The starting design is a 78-residue minibinder whose two helices lie against a DUF1697 domain-containing protein. All structures and outcomes here are computed, so every statement about binding is a prediction from a model, not a measurement.

Target: MEHIILLRGVTPNGKNAIPKMSYLVDILTEAGFQQVRTYIQSGNIILESNLSLEEIREQVHTLIKEKIGADLKIIIKNKDIFKNIVQENPFGEHYLYDRVHVIFYQEPIQSLPLEKLKIDYGEEEICVGNHCLYLYLPRTAKQKKLNTNYLEKLFNVDLTMRKLNVVEKLLSK

Starting design: QSEEKRFLRRLIRILKRAVRRVLKAMNKIIDRVADRLEKASGKNHSKLRRILIILLRQRSRFKRMARRILHRLEERLQ

Computed backbone of the complex, before any changes:
């Protein structure tokens, strides 16, 4: 089964840097994961495994910490979920596609305190999807409030954000 | 002067006001569900959270529909 792994908190330097994505591919391949490949320096990994999502998440976290030294949060979903995320984008006509973002989380949606979302974010919009939160973040927004840091603080859960066009590209890898 | 353009301007103002009123009403319902959720436990808590998710999705869907309609009317003014 094919899975997509999103690393949270990769930095260009320091403890949480990944010096070479090819080395990340090598350590995961040596551990028995199949068809391992990466996309962009921000830490997007595609691989095949029959392990449970929790098992993959734990093993990948441990391998990165032991072999690379980075202590990174991991969000993992099977590739079919990412396909659904792209297909179910609620922001169509009259929205700029390149300004649509996806917020990923590992927890069930029922555990997120969605009642804490404000009624109005101005020109910015948030939509509760089946597998993610969608954000519309127009460059012209006068109030810019919606971002990963704000939502992590509000929900008290680890989140990561990708542009929808990046999610789309991951599906073609 | 165009009588149609004057009508369209008035229609757009009326629709914007109506949209704001509907959103206000939806938000009152959402606030009531959120208040009940804070006091709930067990299966009732889970039920109310599912209802909240539905309401938030419906509010977002309404906003997107309203945006599409208003944009089409504003294009006719151009």
């Amino acid at each position: 089964m094919e899975h997509i792994i999103l690393l949270r908190g990769v930095t260009p330097n320091g403890k949480n840097a990944i010096p070479k994505m090819s080395y990340l591919v090598d350590i995961l391949t040596e551990a028995g994961f199949q068809q391992v490949r990466t996309y962009i320096q921000s830490g997007n990994i595609i691989l095949e495994s029959n392990l449970s999502l929790e098992e993959i998440r734990e093993q990948v976290h441990t391998l990165i910490k032991e072999k690379i030294g980075a202590d990174l949060k991991i969000i993992i979903k099977n590739k079919d979920i990412f396909k659904n995320i792209v297909q179910e984008n609620p922001f169509g006509e009259h929205y700029l596609y390149d300004r649509v973002h996806v917020i990923f989380y590992q927890e069930p949606i029922q555990s997120l305190p969605l009642e804490k979302l404000k009624i109005d974010y101005g020109e910015e919009e948030i939509c509760v999807g089946n597998h993610c939160l969608y954000l519309y973040l127009p460059r012209t927004a006068k109030q810019k409030k919606l971002n990963t840091n704000y939502l992590e603080k509000l929900f008290n859960v680890d989140l990561t954000m990708r542009k929808l066009n990046v999610v789309e590209k991951l599906l073609s890898k | 002067q165009s009588e149609e353009k004057r009508f369209l301007r008035r229609l757009i103002r009326i629709l914007k006001r109506a949209v704001r009123r509907v959103l206000k009403a939806m938000n009152k319902i959402i606030d009531r569900v959120a208040d009940r959720l804070e006091k709930a436990s067990g299966k009732n808590h889970s039920k109310l959270r599912r209802i909240l998710i539905i309401l938030l999705r419906q509010r977002s869907r309404f906003k997107r529909m309203a945006r599409r309609i208003l944009h089409r009317l504003e294009e006719r003014l151009q």

Residues numbered above 78 belong to the target, and the others named here to the binder. Helix 1 touches the target's E115 and I119. Helix 2 supplies most of the interface, running from Q110 and L114 past V128 to the loop spanning P90 to Y95. This design is the first baseline.

## Variant 1

The edit is R to M at position 64, on helix 2. R64 packs against the target's P90, F91 and Y95 and hydrogen-bonds to the P90 backbone. The predicted change in binding is negligible, and the baseline stays. M64 loses the bond but keeps the packing, suggesting that a long, flexible chain matters more here than charge.

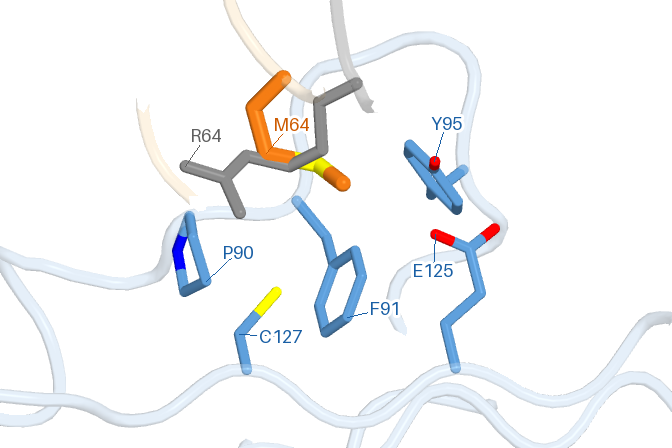
R to M at position 64 near the target's P90, F91 and Y95, with the old side chain gray, the new one orange and target residues blue. The close-ups each come from a single predicted structure, whose polar contacts are dashed; the text counts only contacts that most of the models share.

## Variant 2

The edits are A to Q at position 34, which rests on the target's E115, and R to Y at 64. Next to the baseline, this variant is predicted to bind worse. The binder shifts, Q34 bonds to the L117 backbone, and Y64 leaves F91 and Y95 for Q87 and E88, retaining P90. The rigid ring may fit poorly, though either edit could be responsible.

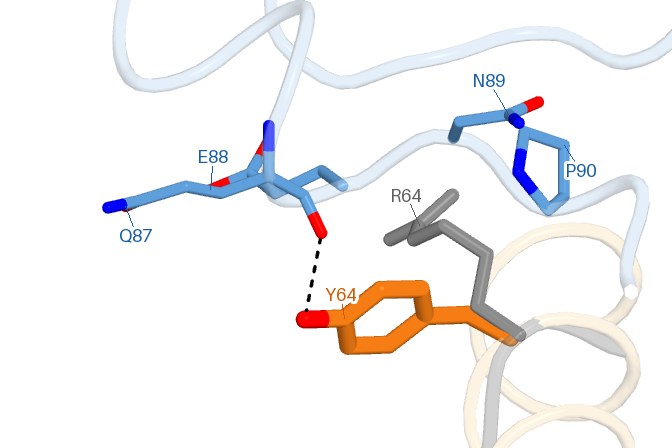
R to Y at position 64 near the target's Q87, E88 and P90, with the old binder laid onto the new pose.

## Variant 3

This variant combines L to I at position 37, R to N at 49, L to Y at 52 and R to H at 67. L37, L52 and R49 converge on the target's E115, with R49 forming a salt bridge and also bonding to the Q110 and L112 backbones. R67 contacts H94, Y95 and E125. With these edits, the modelled interaction is undermined. The pose moves, N49 keeps only its Q110 bond, and H67 takes the P90 bond that R64 loses. The causes cannot be separated.

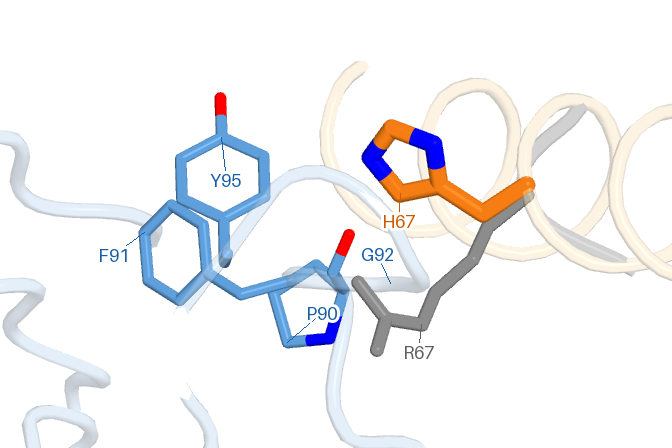
R to H at position 67 near the target's P90, F91 and Y95, with the old binder laid onto the new pose.

## Variant 4

The edit is R to W at position 64, against the target's P90, F91 and Y95. It greatly weakens predicted affinity, and no reliable binding arrangement emerges. Since methionine is tolerated, the bulky indole is a likelier cause than the lost charge.

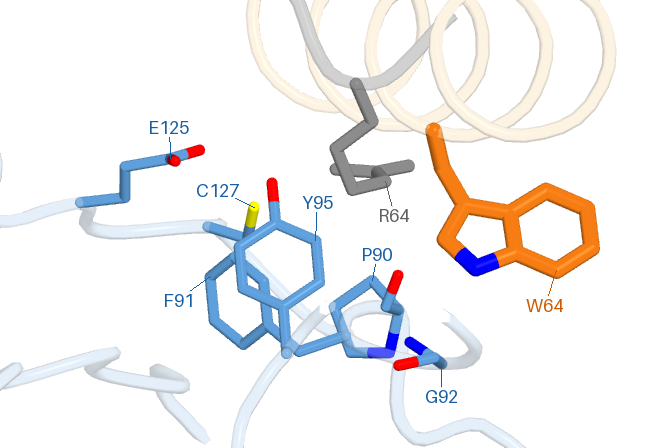
R to W at position 64 near the target's P90, F91 and Y95.

## Variant 5

The edit is I to P at position 53, which packs against the target's I109 and Q110. The predicted change in binding is a decrease. P53 touches L114 instead, and R49 loses its Q110 bond. Proline lacks a backbone NH and probably distorts helix 2.

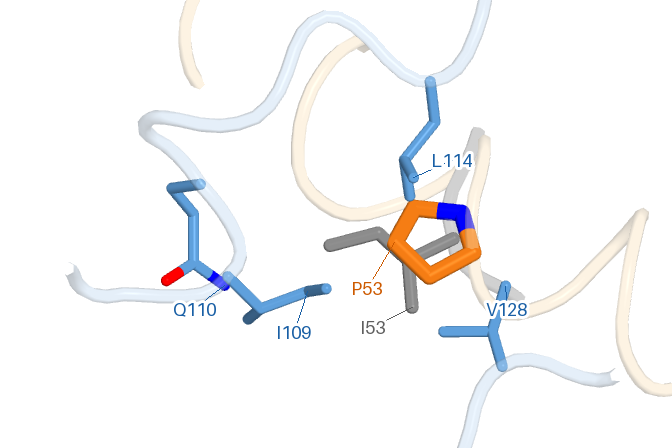
I to P at position 53 near the target's I109, Q110 and L114.

## Variant 6

The edits are L to Y at position 56, R to T at 67, R to I at 68 and H to L at 71. L56 sits on the target's L114, and the other three engage H94. Compared with the baseline, predicted binding is far worse, and the model cannot place the binder with confidence. Crowding at L114 and lost polar contacts around H94 are both plausible causes.

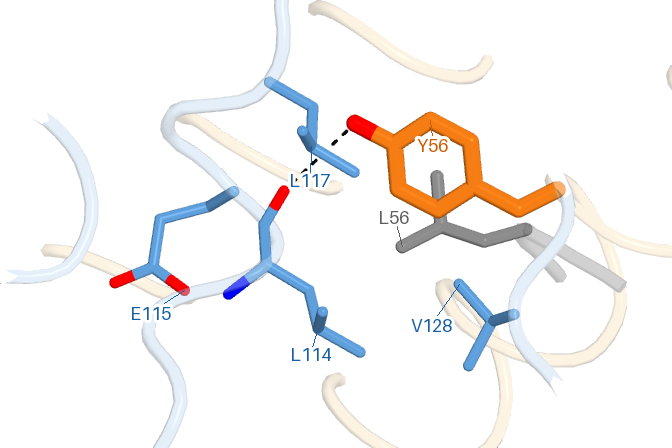
L to Y at position 56 near the target's L114, L117 and V128.

## Variant 7

The edits are R to N at position 49, L to W at 52, S to H at 60 and R to S at 68. R49 and L52 meet the target's E115, S60 grazes I126 and C127, and R68 lies on H94. Together, the edits severely undermine the modelled interaction, leaving no dependable pose. The larger rings at 52 and 60 may hold the helix off the surface, but neither is tested alone.

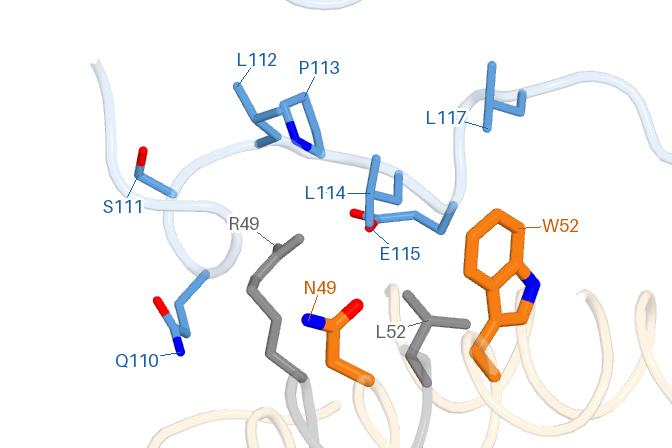
R to N at position 49 and L to W at 52 near the target's Q110, L114 and E115.

## Variant 8

The edit is N to L at position 27, on helix 1, where N27 touches the target's I119. It greatly improves predicted affinity and gives a new baseline. L27 packs against both K118 and I119, D31 gains a salt bridge to K118, and K63 reaches G122 and E125. Leucine likely covers I119 and the nonpolar stem of K118 without the cost of burying an amide.

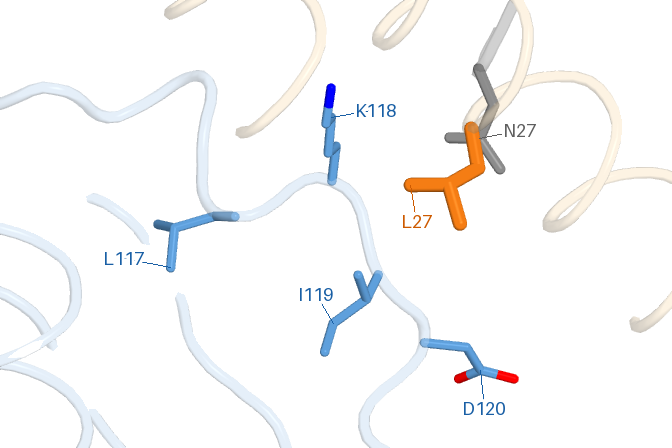
N to L at position 27 near the target's K118 and I119.

## Variant 9

The edits are L to I at position 37, on the target's E115, and R to H at 67, which lies on Y95 and pairs with E125. The predicted change in binding is an increase, and both are carried forward. I37 stays on E115. H67 gives up the salt bridge, bonds to the H94 backbone and packs against H94 and Y95, which may suit its compact polar ring. Both edits also appear in variant 3, so that loss probably reflects its other edits or its earlier baseline.

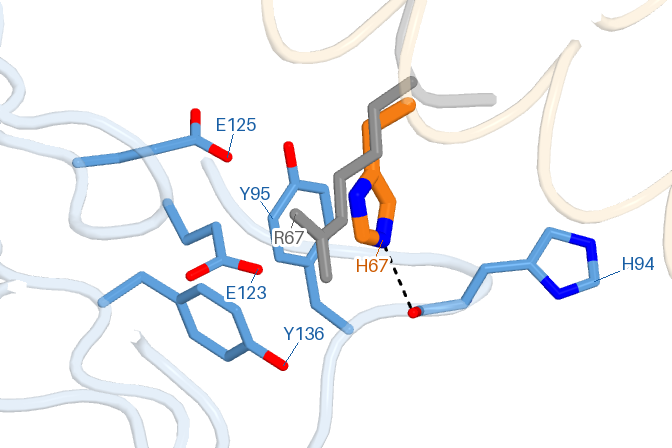
R to H at position 67 near the target's H94, Y95 and E125.

## Variant 10

The edits are L to Q at position 27, D to W at 31, I to N at 37 and K to Q at 63. L27 covers the target's K118 to D120, D31 pairs with K118, I37 touches E115, and K63 meets G122 and E125. Against the baseline, the variant is expected to bind worse. Q27 retains only I119, W31 merely grazes E115, N37 disengages, and Q63 bonds to the I119 backbone instead. Reduced packing along helix 1 may contribute.

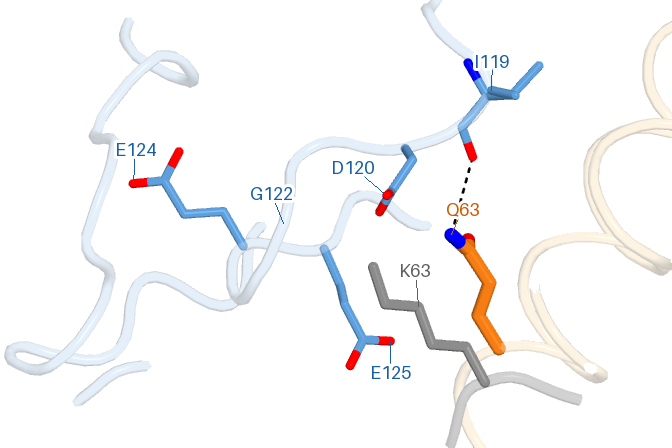
K to Q at position 63 near the target's I119, G122 and E125.

## Variant 11

The edits are L to Q at position 27, A to K at 34, R to N at 59 and R to M at 68. The old residues touch the target's K118 to D120, E115, D120 (faintly), and E93 and H94, respectively. With these edits, the modelled interaction weakens. K34 adds a bond to the L117 backbone, but Q27, I30 and D31 all lose K118, and M68 leaves E93. Release of K118 is a plausible cause.

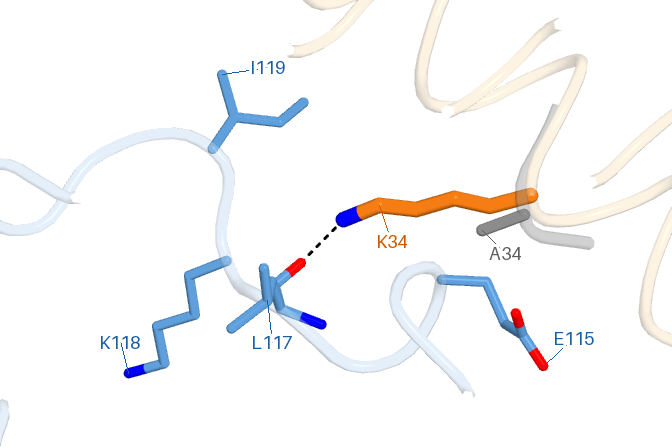
A to K at position 34 near the target's E115, L117 and K118.

## Variant 12

The edits are D to W at position 31, I to Y at 37, K to Y at 63 and H to F at 67. These sites face the target's K118, E115, G122 and E125, and H94 and Y95, respectively. The set sharply lowers predicted affinity, and the binder's placement becomes uncertain. The added aromatic bulk may be too much for these largely polar surfaces.

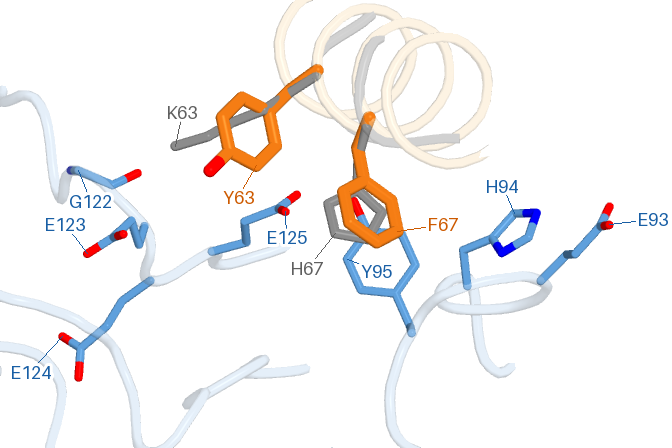
K to Y at position 63 and H to F at 67 near the target's H94, Y95 and E125, with the variant laid onto the earlier design's pose.

## Variant 13

The edits are D to S at position 31, K to R at 47, R to Q at 49 and E to D at 75. D31 pairs with the target's K118, and R49 with E115 while bonding to the Q110 and L112 backbones. K47 has no stable contact, and E75 skims H94. The predicted change in binding is an increase, making this the baseline. Q49 keeps only the Q110 bond, S31 just brushes K118, and positions 47 and 75 gain nothing. The contacts do not explain the improvement, but both salt bridges appear dispensable.

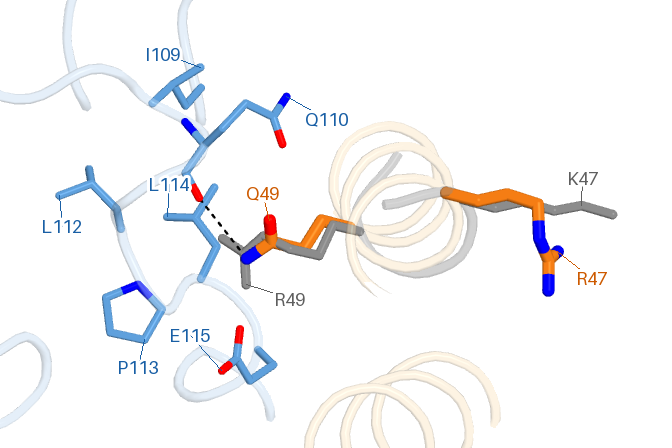
R to Q at position 49 and K to R at 47 near the target's Q110, L112 and E115.

## Variant 14

The edits are I to M at position 12, L to N at 27, I to R at 54 and M to A at 65. Only L27 steadily touches the target, at K118 to D120. Next to the baseline, predicted binding is worse. N27 contacts just I119. This reversal of variant 8 is the likeliest cause, although the other edits could affect the binder's fold.

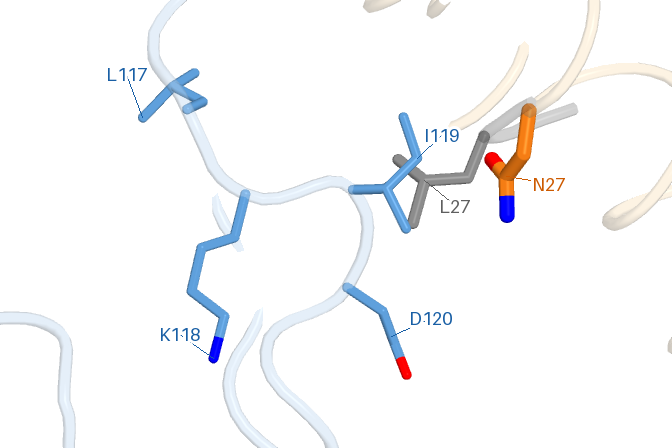
L to N at position 27 near the target's K118, I119 and D120.

## Variant 15

The edits are L to N at position 27, on the target's K118 to D120, and A to H at 34, on E115. The pair strongly undermines the modelled interaction. H34 bonds to the E115 backbone, but N27, I30 and D35 lose K118, and Q49 loses its Q110 bond. The larger drop than in variant 14 suggests that histidine adds a penalty, perhaps through crowding.

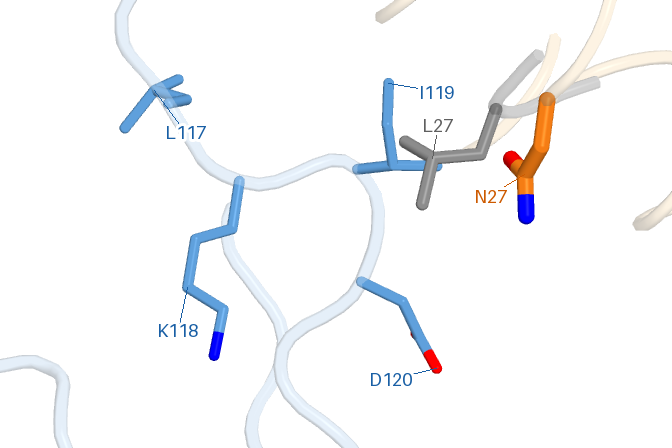
L to N at position 27 near the target's L117, K118 and I119.

## Variant 16

The edit is R to H at position 68, which lies against the target's E93. It leaves predicted affinity essentially as is, and the baseline stands. H68 moves to H94 and H71 regains a hydrogen bond there, while R72 loses its salt bridge to E93. These changes may offset each other.

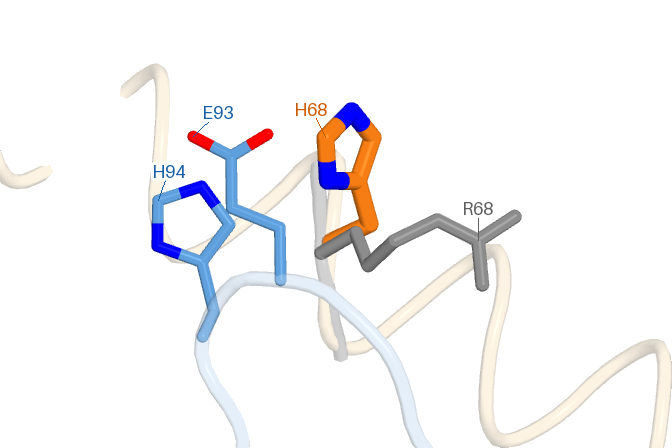
R to H at position 68 near the target's E93 and H94.

## What the predictions favor

The best design is variant 13, which also carries the edits from variants 8 and 9. It has a confidently modelled interface and is predicted to bind far better than the start.

Final design: QSEEKRFLRRLIRILKRAVRRVLKAMLKIISRVADRIEKASGKNHSRLQRILIILLRQRSRFKRMAHRILHRLEDRLQ

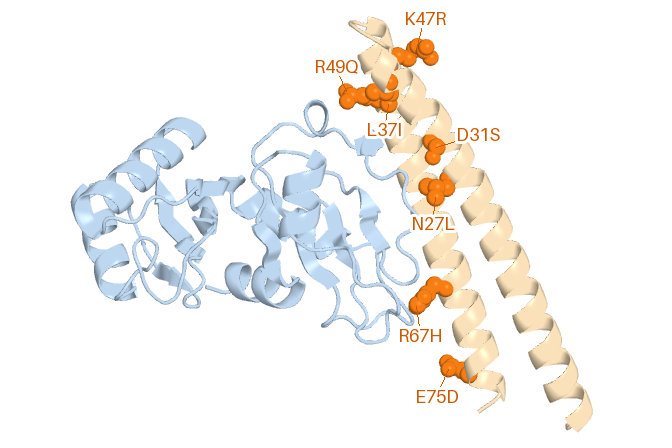
The final complex, with the target pale blue, the binder pale orange and side chains that differ from the start as orange spheres.

On helix 1, the predictions most clearly favor leucine over a polar amide at position 27, covering the target's K118 and I119. I30 and D35 also hold K118, while A34 and I37 rest on E115. Every variant enlarging position 34 fares worse, though always alongside other edits.

On helix 2, aliphatic L52, I53 and L56 cover the target's L114, while Q49, R57 and K63 bond to exposed backbone. At the P90 to Y95 loop, the models favor a long, flexible arginine or methionine at 64, accommodate histidine at 67, and accept arginine or histidine at 68.

The predictions argue against proline at 53, large aromatics at 64 and adding several bulky rings at once. Extra hydrogen bonds or salt bridges do not reliably track predicted gains, whereas well-fitted nonpolar packing gives the largest one.